The target is a bacterial esterase.

Target sequence: MPHVENDGVKIYYDSYGEGVPIVFLHPFSTNGGIWYFQTFPFAQTNHVIVIDHRGHGRSDKPATGYSIMEHADDVVAVLDALKVDRAVFVGNSIGGMIAMQLNLDHPQRVIGNLILSSGTGLGEGMPPEAGAAFQNDYIGAFGGLLEGAVSARSKRERPEILAVMKAHFSVPSNFPKHVFDAATADPNGVFAWNIKDRLSSIQAPTLVVAGEEDLATTVANNQLLADNIPGAELRVIKDVGHFYQLERPSEFNELLRGFVARVAREASLVS

Starting nanobody, numbered sequentially along the chain: QVQLQESGGGLVQPGGSLRLSCAASGTKLIFYSTGWYRQAPGKERELVASINMFLYTEYAESVEGRFTISRDNVKNTLYLQMNSLKPEDTAMYYCRDFNTDSWGQGTQVTVSS

This is the structural model for those sequences.
Amino acid sequence: MPHVENDGVKIYYDSYGEGVPIVFLHPFSTNGGIWYFQTFPFAQTNHVIVIDHRGHGRSDKPATGYSIMEHADDVVAVLDALKVDRAVFVGNSIGGMIAMQLNLDHPQRVIGNLILSSGTGLGEGMPPEAGAAFQNDYIGAFGGLLEGAVSARSKRERPEILAVMKAHFSVPSNFPKHVFDAATADPNGVFAWNIKDRLSSIQAPTLVVAGEEDLATTVANNQLLADNIPGAELRVIKDVGHFYQLERPSEFNELLRGFVARVAREASLVS
Amino acid sequence: QVQLQESGGGLVQPGGSLRLSCAASGTKLIFYSTGWYRQAPGKERELVASINMFLYTEYAESVEGRFTISRDNVKNTLYLQMNSLKPEDTAMYYCRDFNTDSWGQGTQVTVSS
Repeated sequence: MPHVENDGVKIYYDSYGEGVPIVFLHPFSTNGGIWYFQTFPFAQTNHVIVIDHRGHGRSDKPATGYSIMEHADDVVAVLDALKVDRAVFVGNSIGGMIAMQLNLDHPQRVIGNLILSSGTGLGEGMPPEAGAAFQNDYIGAFGGLLEGAVSARSKRERPEILAVMKAHFSVPSNFPKHVFDAATADPNGVFAWNIKDRLSSIQAPTLVVAGEEDLATTVANNQLLADNIPGAELRVIKDVGHFYQLERPSEFNELLRGFVARVAREASLVS
Repeated sequence: QVQLQESGGGLVQPGGSLRLSCAASGTKLIFYSTGWYRQAPGKERELVASINMFLYTEYAESVEGRFTISRDNVKNTLYLQMNSLKPEDTAMYYCRDFNTDSWGQGTQVTVSS
């Protein structure tokens, strides 16, 4: 029961609580554990669904098949197995891309989107010079990636975040090198996927949230989403990097709770 | 201990060019996001250009097309190529390592009319 099979790939999920469904979609190279500070508090009032993406955590790690579209199909398979008709999607980084793609492919499944520190058309794949660092010292380069993605203030005030992230995410059992290689090379994967021209087709209520100190997915990357998704709002968070939900969990939870309440109310008025 | 040292500033005519350098020690720039900021007299410090851990770049609208950020990973040095300089580009320019929130001492760029 803790997983569903989609085209021969087993996708692990956690499901807790009852009420308006919220699906949490983790950033590249992590797993559902990044939502630790959201899972229990929101399970008190909501049906919380946390997914480990293909290639991550407790999900299967196929040799290929890491397009954003394949990730979105996995989410639909989880919703179908749980008999969840519509949900609020909360996506961080690649998780935001998956949510946006799901809005394009299955708009009828979406109550609303909170897109955290994401983007589209970030590049044309991993640049060769950046890729070389990962080939020479995968563990070191991966540790550096996670460290650089947390704001300097968060590192000073909550240094335990880095230790936890490295211990839980910077391990081969979570995110092996062959998955990193396949995902970063995929022409529709995290670095190359581009729906800039289709953002206007996303109709569900959308809140875009960016960390001021996030250079993995910049304020400009997130502004592009907010400018092109009809009715979307942008919130820029001071002194926060790529992982707002970990760096400032109480503030993030307050923002998310207000958003969920609003879009749930709007869905009742429409449906 | 991270140390950042800017150089390459100076006095230049409008339309001229300068290349700023930021030599880094105590960190490996290849793994982290870095950028150039500037502060004009009486103004707040503003981001001019950044390059992230994946070598993707971002620019302030006022400098896009004229300035180019780059990094030499062997020399562990960040660069800012500044072309078609305007009087409004006059400022103290700082490099920043986002990982440790470390800053250089700054280098002055003056574009005289």

All structures and mutation effects described here were predicted by computation, not measured.

## Variant 1: F31H and M53H

Under F31H and M53H, predicted affinity for the target went down. The binder's F31, in CDR1, had rested against target A141, while M53, in CDR2, lay against target L145 and A216. Histidine is more polar than either residue and may have suited these nonpolar partners less well, though the variant could not be placed reliably. The starting sequence remained the working design.

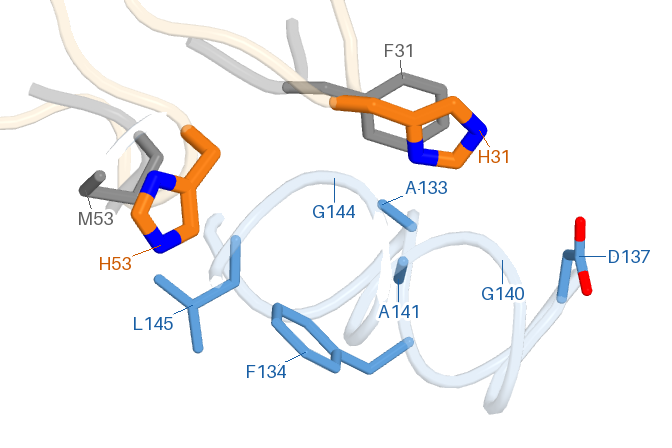
F31H and M53H near target A141 and L145, with old side chains in gray, new ones in orange and target residues in blue. Throughout, dashed lines are the polar contacts of just the one model drawn; the description keeps to bonds found in a majority of the models.

## Variant 2: F31H

Predicted binding under F31H alone was impaired. With no dependable binding geometry, the histidine's contacts were unknown, but this mutation was enough to hurt the starting design. In that setting, target A141 seemed to prefer the larger, greasier phenyl ring.

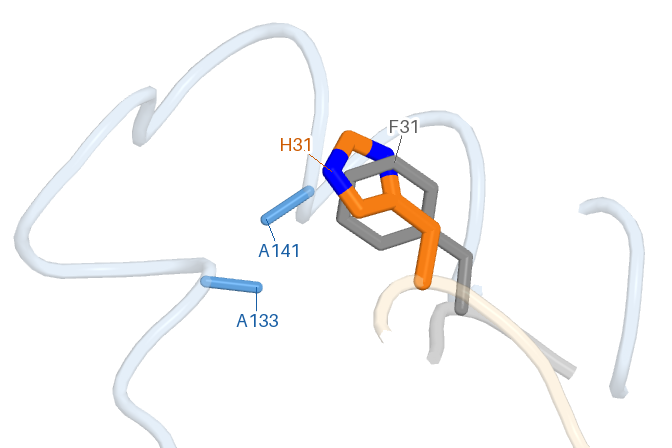
F31H beside target A133 and A141.

## Variant 3: F98G and T100D

After F98G and T100D, computed affinity was lower. In CDR3, F98 had covered target L215, whereas T100 only grazed target A152. Glycine removes the ring and loosens the backbone, a plausible cost, but the new aspartate was not tested separately and the binder's position was uncertain.

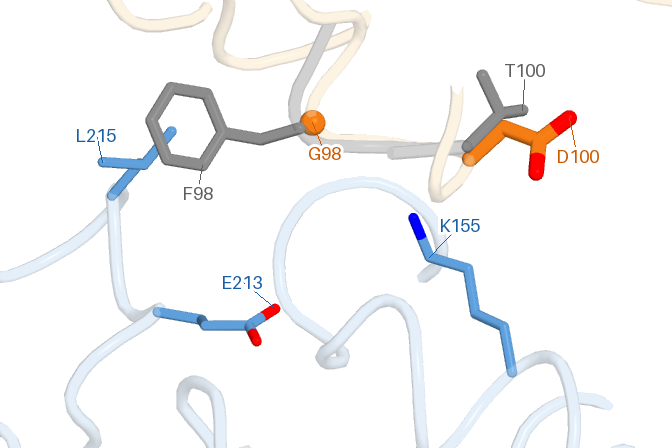
F98G and T100D with target K155, E213 and L215.

## Variant 4: Y32N, F54D and Y56H

With Y32N, F54D and Y56H, modelled affinity fell. Binder Y32 had lain over target G144 and G148, and F54 against target M126, L145 and F191. Y56 had met target L122, G123, P127 and F191 and hydrogen-bonded to the G125 backbone. No clear complex emerged, but putting aspartate's charge among hydrophobic residues was probably expensive.

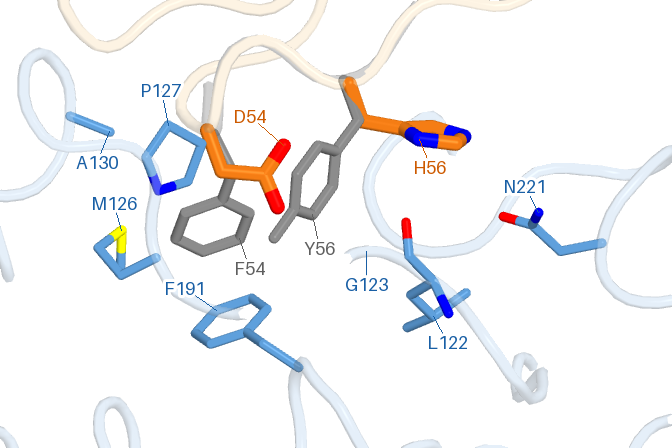
F54D and Y56H, overlaid on the working design's pose, near target L122, M126, P127 and F191.

## Variant 5: S50T and Y56R

Predicted binding under S50T and Y56R was improved. Binder S50 had scarcely reached target L215, and threonine, with its extra methyl group, settled against it. Arginine at 56 gave up tyrosine's hydrogen bond to target G125 for one to the A216 backbone, and lay along target L122 and M126.

Elsewhere, binder F31 gained contact with target A133 and D137, while F54 lost target L145. Either mutation could have driven the gain, and both entered the working design.

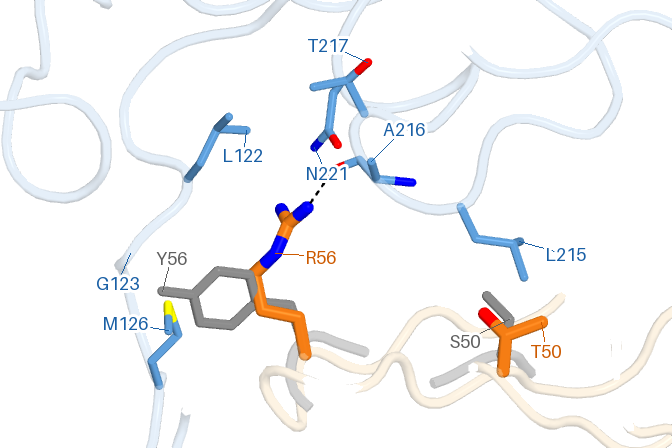
S50T and Y56R among target L122, M126, L215 and A216.

## Variant 6: M53H

After M53H, predicted affinity was about the same. Methionine had touched target F134, A141 and L145, and histidine retained F134 and L145. The ring apparently replaced enough of that packing to be tolerated, but the mutation was not carried forward from this variant.

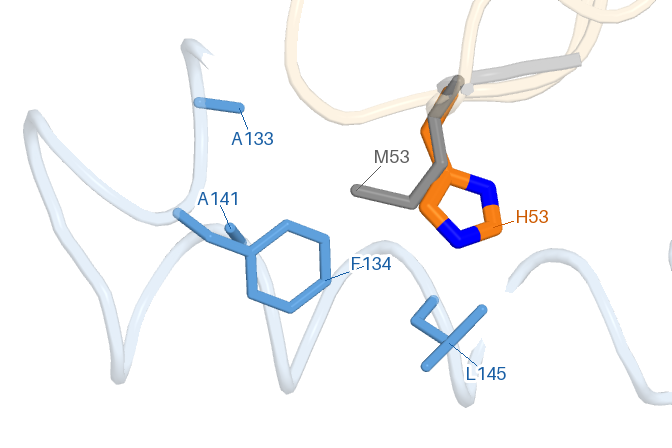
M53H beside target F134, A141 and L145.

## Variant 7: N99L and D101E

Under N99L and D101E, computed affinity dropped sharply. Binder N99 had hydrogen-bonded to the backbone of target G144 and sat against E147 and G148, while D101 only brushed target A152. A leucine side chain cannot form that bond, which may explain the loss, although there was no trustworthy structure and the longer glutamate could also have mattered.

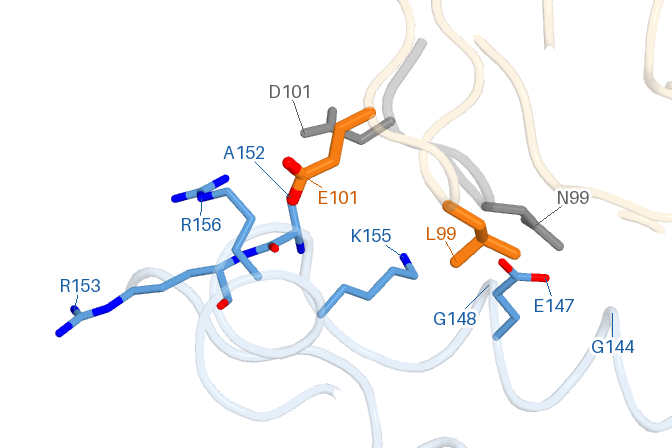
N99L and D101E, superimposed on the working design's pose, near target G144, E147, G148 and A152.

## Variant 8: I30L and F54I

Modelled binding under I30L and F54I was severely impaired, leaving the binder's placement unresolved. I30 had contacted target A132 and A133, and F54 had nestled among target M126, G131, F134, F180 and F191. Both replacements were hydrophobic, so shape probably mattered: a branched isoleucine would fill an aromatic pocket less fully than a flat ring.

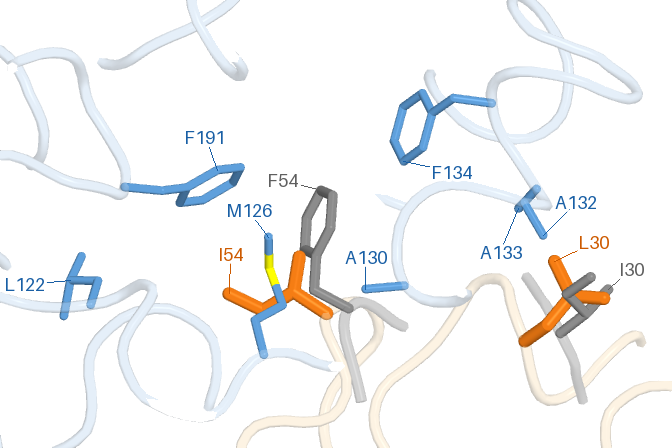
I30L and F54I with target M126, A132, A133, F134 and F191.

## Variant 9: T50V, F98Y and N99F

After T50V, F98Y and N99F, expected affinity was much lower. Binder T50 and F98 had both leaned on target L215, and the mutations removed a hydroxyl from one and added a hydroxyl to the other. N99F also removed the amide that had bonded to target G144. Without a reliable complex, these possible costs could not be separated.

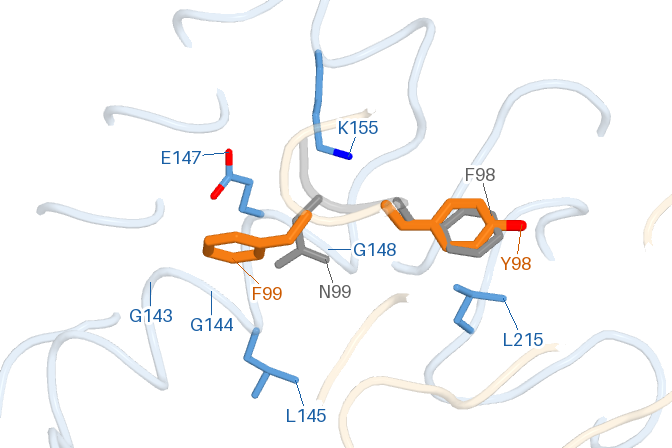
F98Y and N99F, laid over the working design's pose, near target G144, E147, K155 and L215.

## Variant 10: T50S and F98Q

With T50S and F98Q, predicted affinity fell steeply. Both mutations took nonpolar surface from residues touching target L215: a methyl group at 50 and an aromatic ring at 98. The new contacts were uncertain, but poorer burial of that leucine is a reasonable inference.

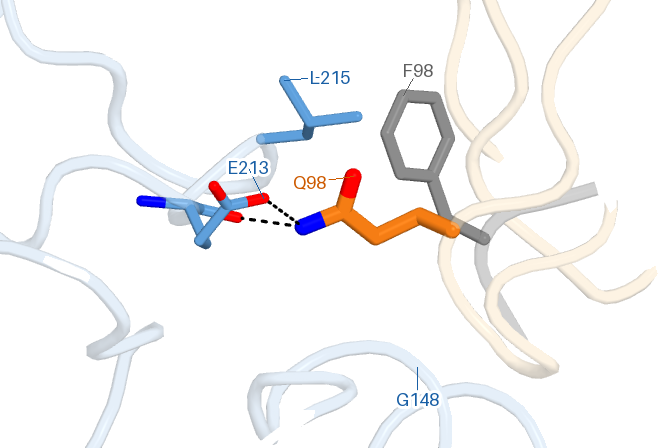
F98Q beside target G148, E213 and L215.

## Variant 11: F31Y, R56E and F98L

Computed binding under F31Y, R56E and F98L was greatly weakened, and no convincing arrangement was found. Binder F31 had touched target A133, D137 and A141, and F98 had covered target L215. R56 had hydrogen-bonded to the backbone of target A216. Glutamate reverses arginine's charge and cannot donate such a bond, though the changes to either ring may also have contributed.

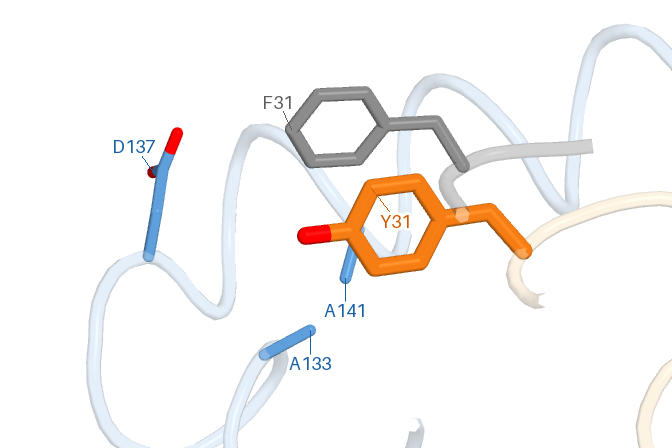
F31Y near target A133, D137 and A141.

## Variant 12: T50K and D101S

After T50K and D101S, modelled affinity was far lower. Binder D101 had made only glancing contact with target A152, whereas T50 sat directly against target L215. A long, charged lysine may have fitted badly there, but the structure was too uncertain to confirm this. Variant 5 was still the working design.

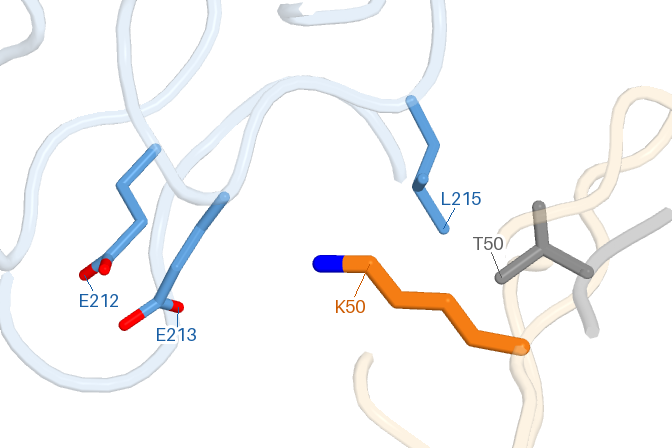
T50K with target E212, E213 and L215.

## Variant 13: F31H and F98W

Under F31H and F98W, predicted affinity went up. Tryptophan kept the contact with target L215 and lost the backbone hydrogen bond to K155, but reached target E213 with a hydrogen bond that phenylalanine's ring cannot offer. Histidine at 31 stayed on target A141, trading A133 and D137 for G144. Binder F54 also regained target L145 while losing F180.

F31H alone had hurt the starting design, so tryptophan is the tempting explanation, but the background had changed and F98W was not tested alone. Both mutations joined the working design.

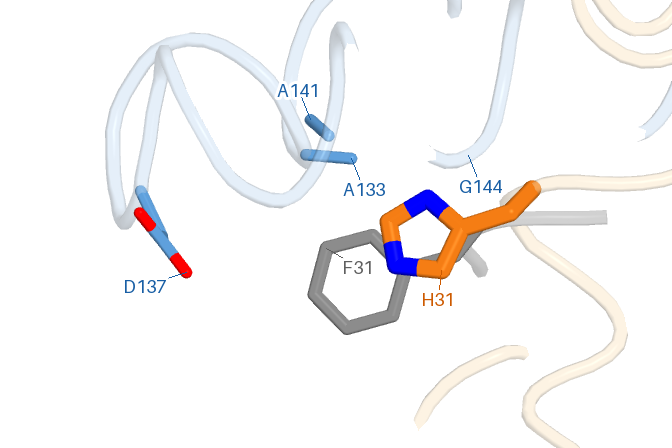
F31H among target A133, D137, A141 and G144.

## Variant 14: S33F and D101F

Predicted binding under S33F and D101F was badly impaired. The binder's small S33 had fitted against target L215, and D101 had skimmed target A152 and R156. No well-defined complex resulted. A phenyl ring at 33 may have crowded the leucine, and losing the negative charge near the target's arginine could have added to the cost.

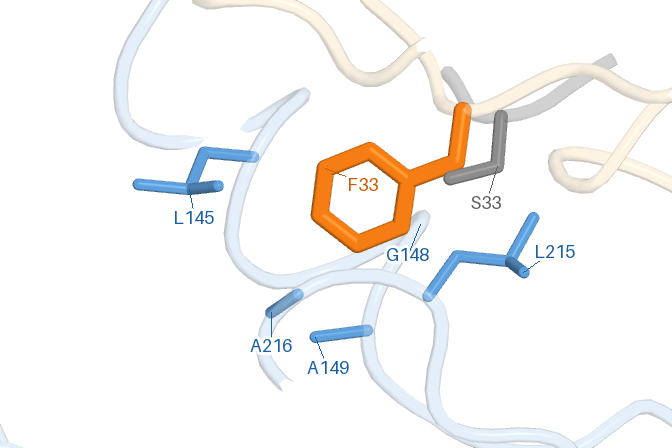
S33F near target L145, A149, L215 and A216.

## Variant 15: Y32S

After Y32S, computed affinity was higher. Tyrosine had lain over target G144 and G148, yet serine made no consistent target contact. Instead, binder H31 gained target G140, and M53 gained target F134 and A141, even as hydrogen bonds from W98 to target E213 and from N99 to target K155 disappeared.

Removing the bulky ring may have let its neighbors settle against the target helix, although the contacts only partly explain the gain. Y32S was kept.

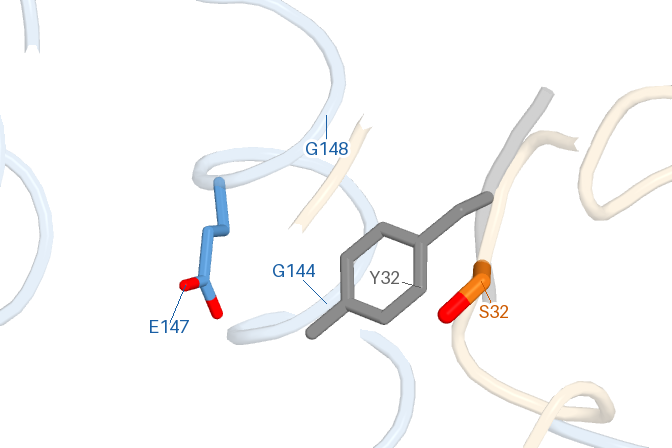
Y32S beside target G144, E147 and G148.

## Variant 16: S33A, M53H and R56L

With S33A, M53H and R56L, modelled affinity rose. Alanine at 33 offered target L215 a nonpolar methyl in place of serine's polar side chain. Histidine at 53 left target F134 and A141, kept G144 and L145, reached G148 and hydrogen-bonded to the G144 backbone. Glycines leave a helix's backbone accessible, which can suit a flat, polar ring.

Leucine at 56 retained only target M126, giving up arginine's hydrogen bonds to L122 and N221, while binder D101 gained a salt bridge to target K155. M53H had been neutral alone in an earlier background, so no single mutation can claim the gain. All three entered the working design.

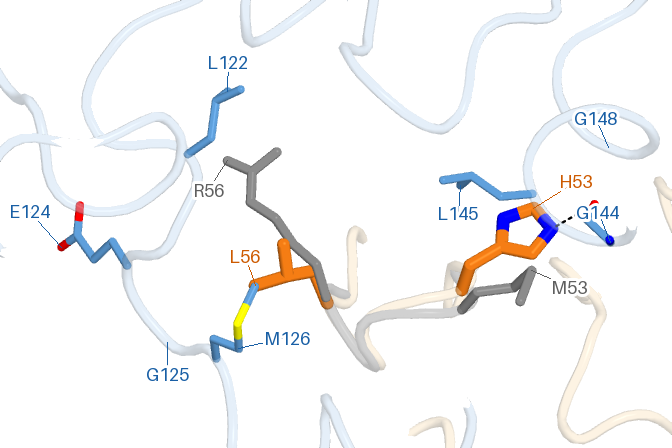
M53H and R56L with target L122, M126, G144, L145 and G148.

## Variant 17: I30Y and R96W

Predicted binding under I30Y and R96W was strongly impaired. Tyrosine kept isoleucine's contact with target A133, reached A141 and hydrogen-bonded to D137. Tryptophan lay against target L215, but arginine's salt bridge to target E213 was gone, and binder N52 lost its packing against L215. The new contacts may not have made up for the lost charge pair, though neither mutation was isolated. Neither was kept.

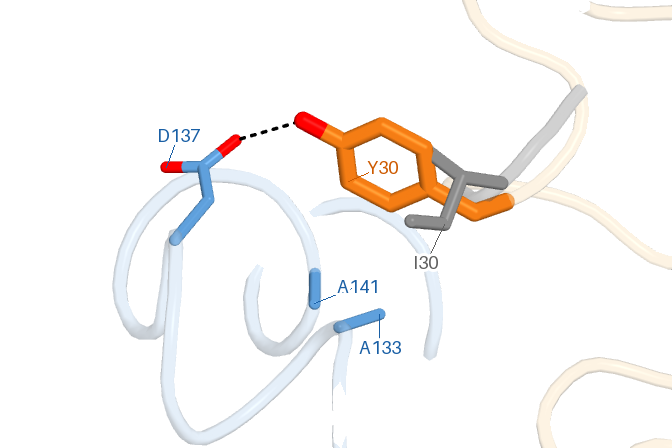
I30Y beside target A133, D137 and A141.

## What the predictions favor

The best design was variant 16, with far better predicted binding than the start. It carried F31H, Y32S, S33A, S50T, M53H, Y56L and F98W.

Final sequence: QVQLQESGGGLVQPGGSLRLSCAASGTKLIHSATGWYRQAPGKERELVATINHFLLTEYAESVEGRFTISRDNVKNTLYLQMNSLKPEDTAMYYCRDWNTDSWGQGTQVTVSS

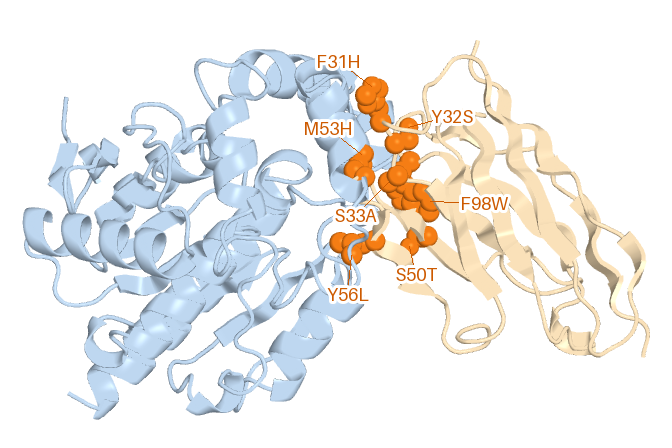
The whole final complex, with the target in pale blue, the binder in pale orange and side chains that differ from the start as orange spheres.

The predictions favor a binder built around two hydrophobic sites. The target pocket of M126, F134, L145, F180 and F191 suits an aromatic residue at binder position 54, flanked by leucines at 55 and 56. Target L215 suits compact side chains at binder positions 33 and 50 and a large ring, here tryptophan, at 98. Along the target helix around G144, the favored combination is a small residue at 32 with histidines at 31 and 53, whose value seemed to depend on their neighbors.

Polar contacts frame these sites: binder R96 pairs with target E213, D101 with target K155, E58 with target T218, and N99 with the backbone of target G144. Judging mostly from combined mutations, the predictions disfavor bulk at 33, a long charged residue at 50, a negative charge at 56, loss of the rings at 54 or 98, and hydrophobic replacements for R96 or N99.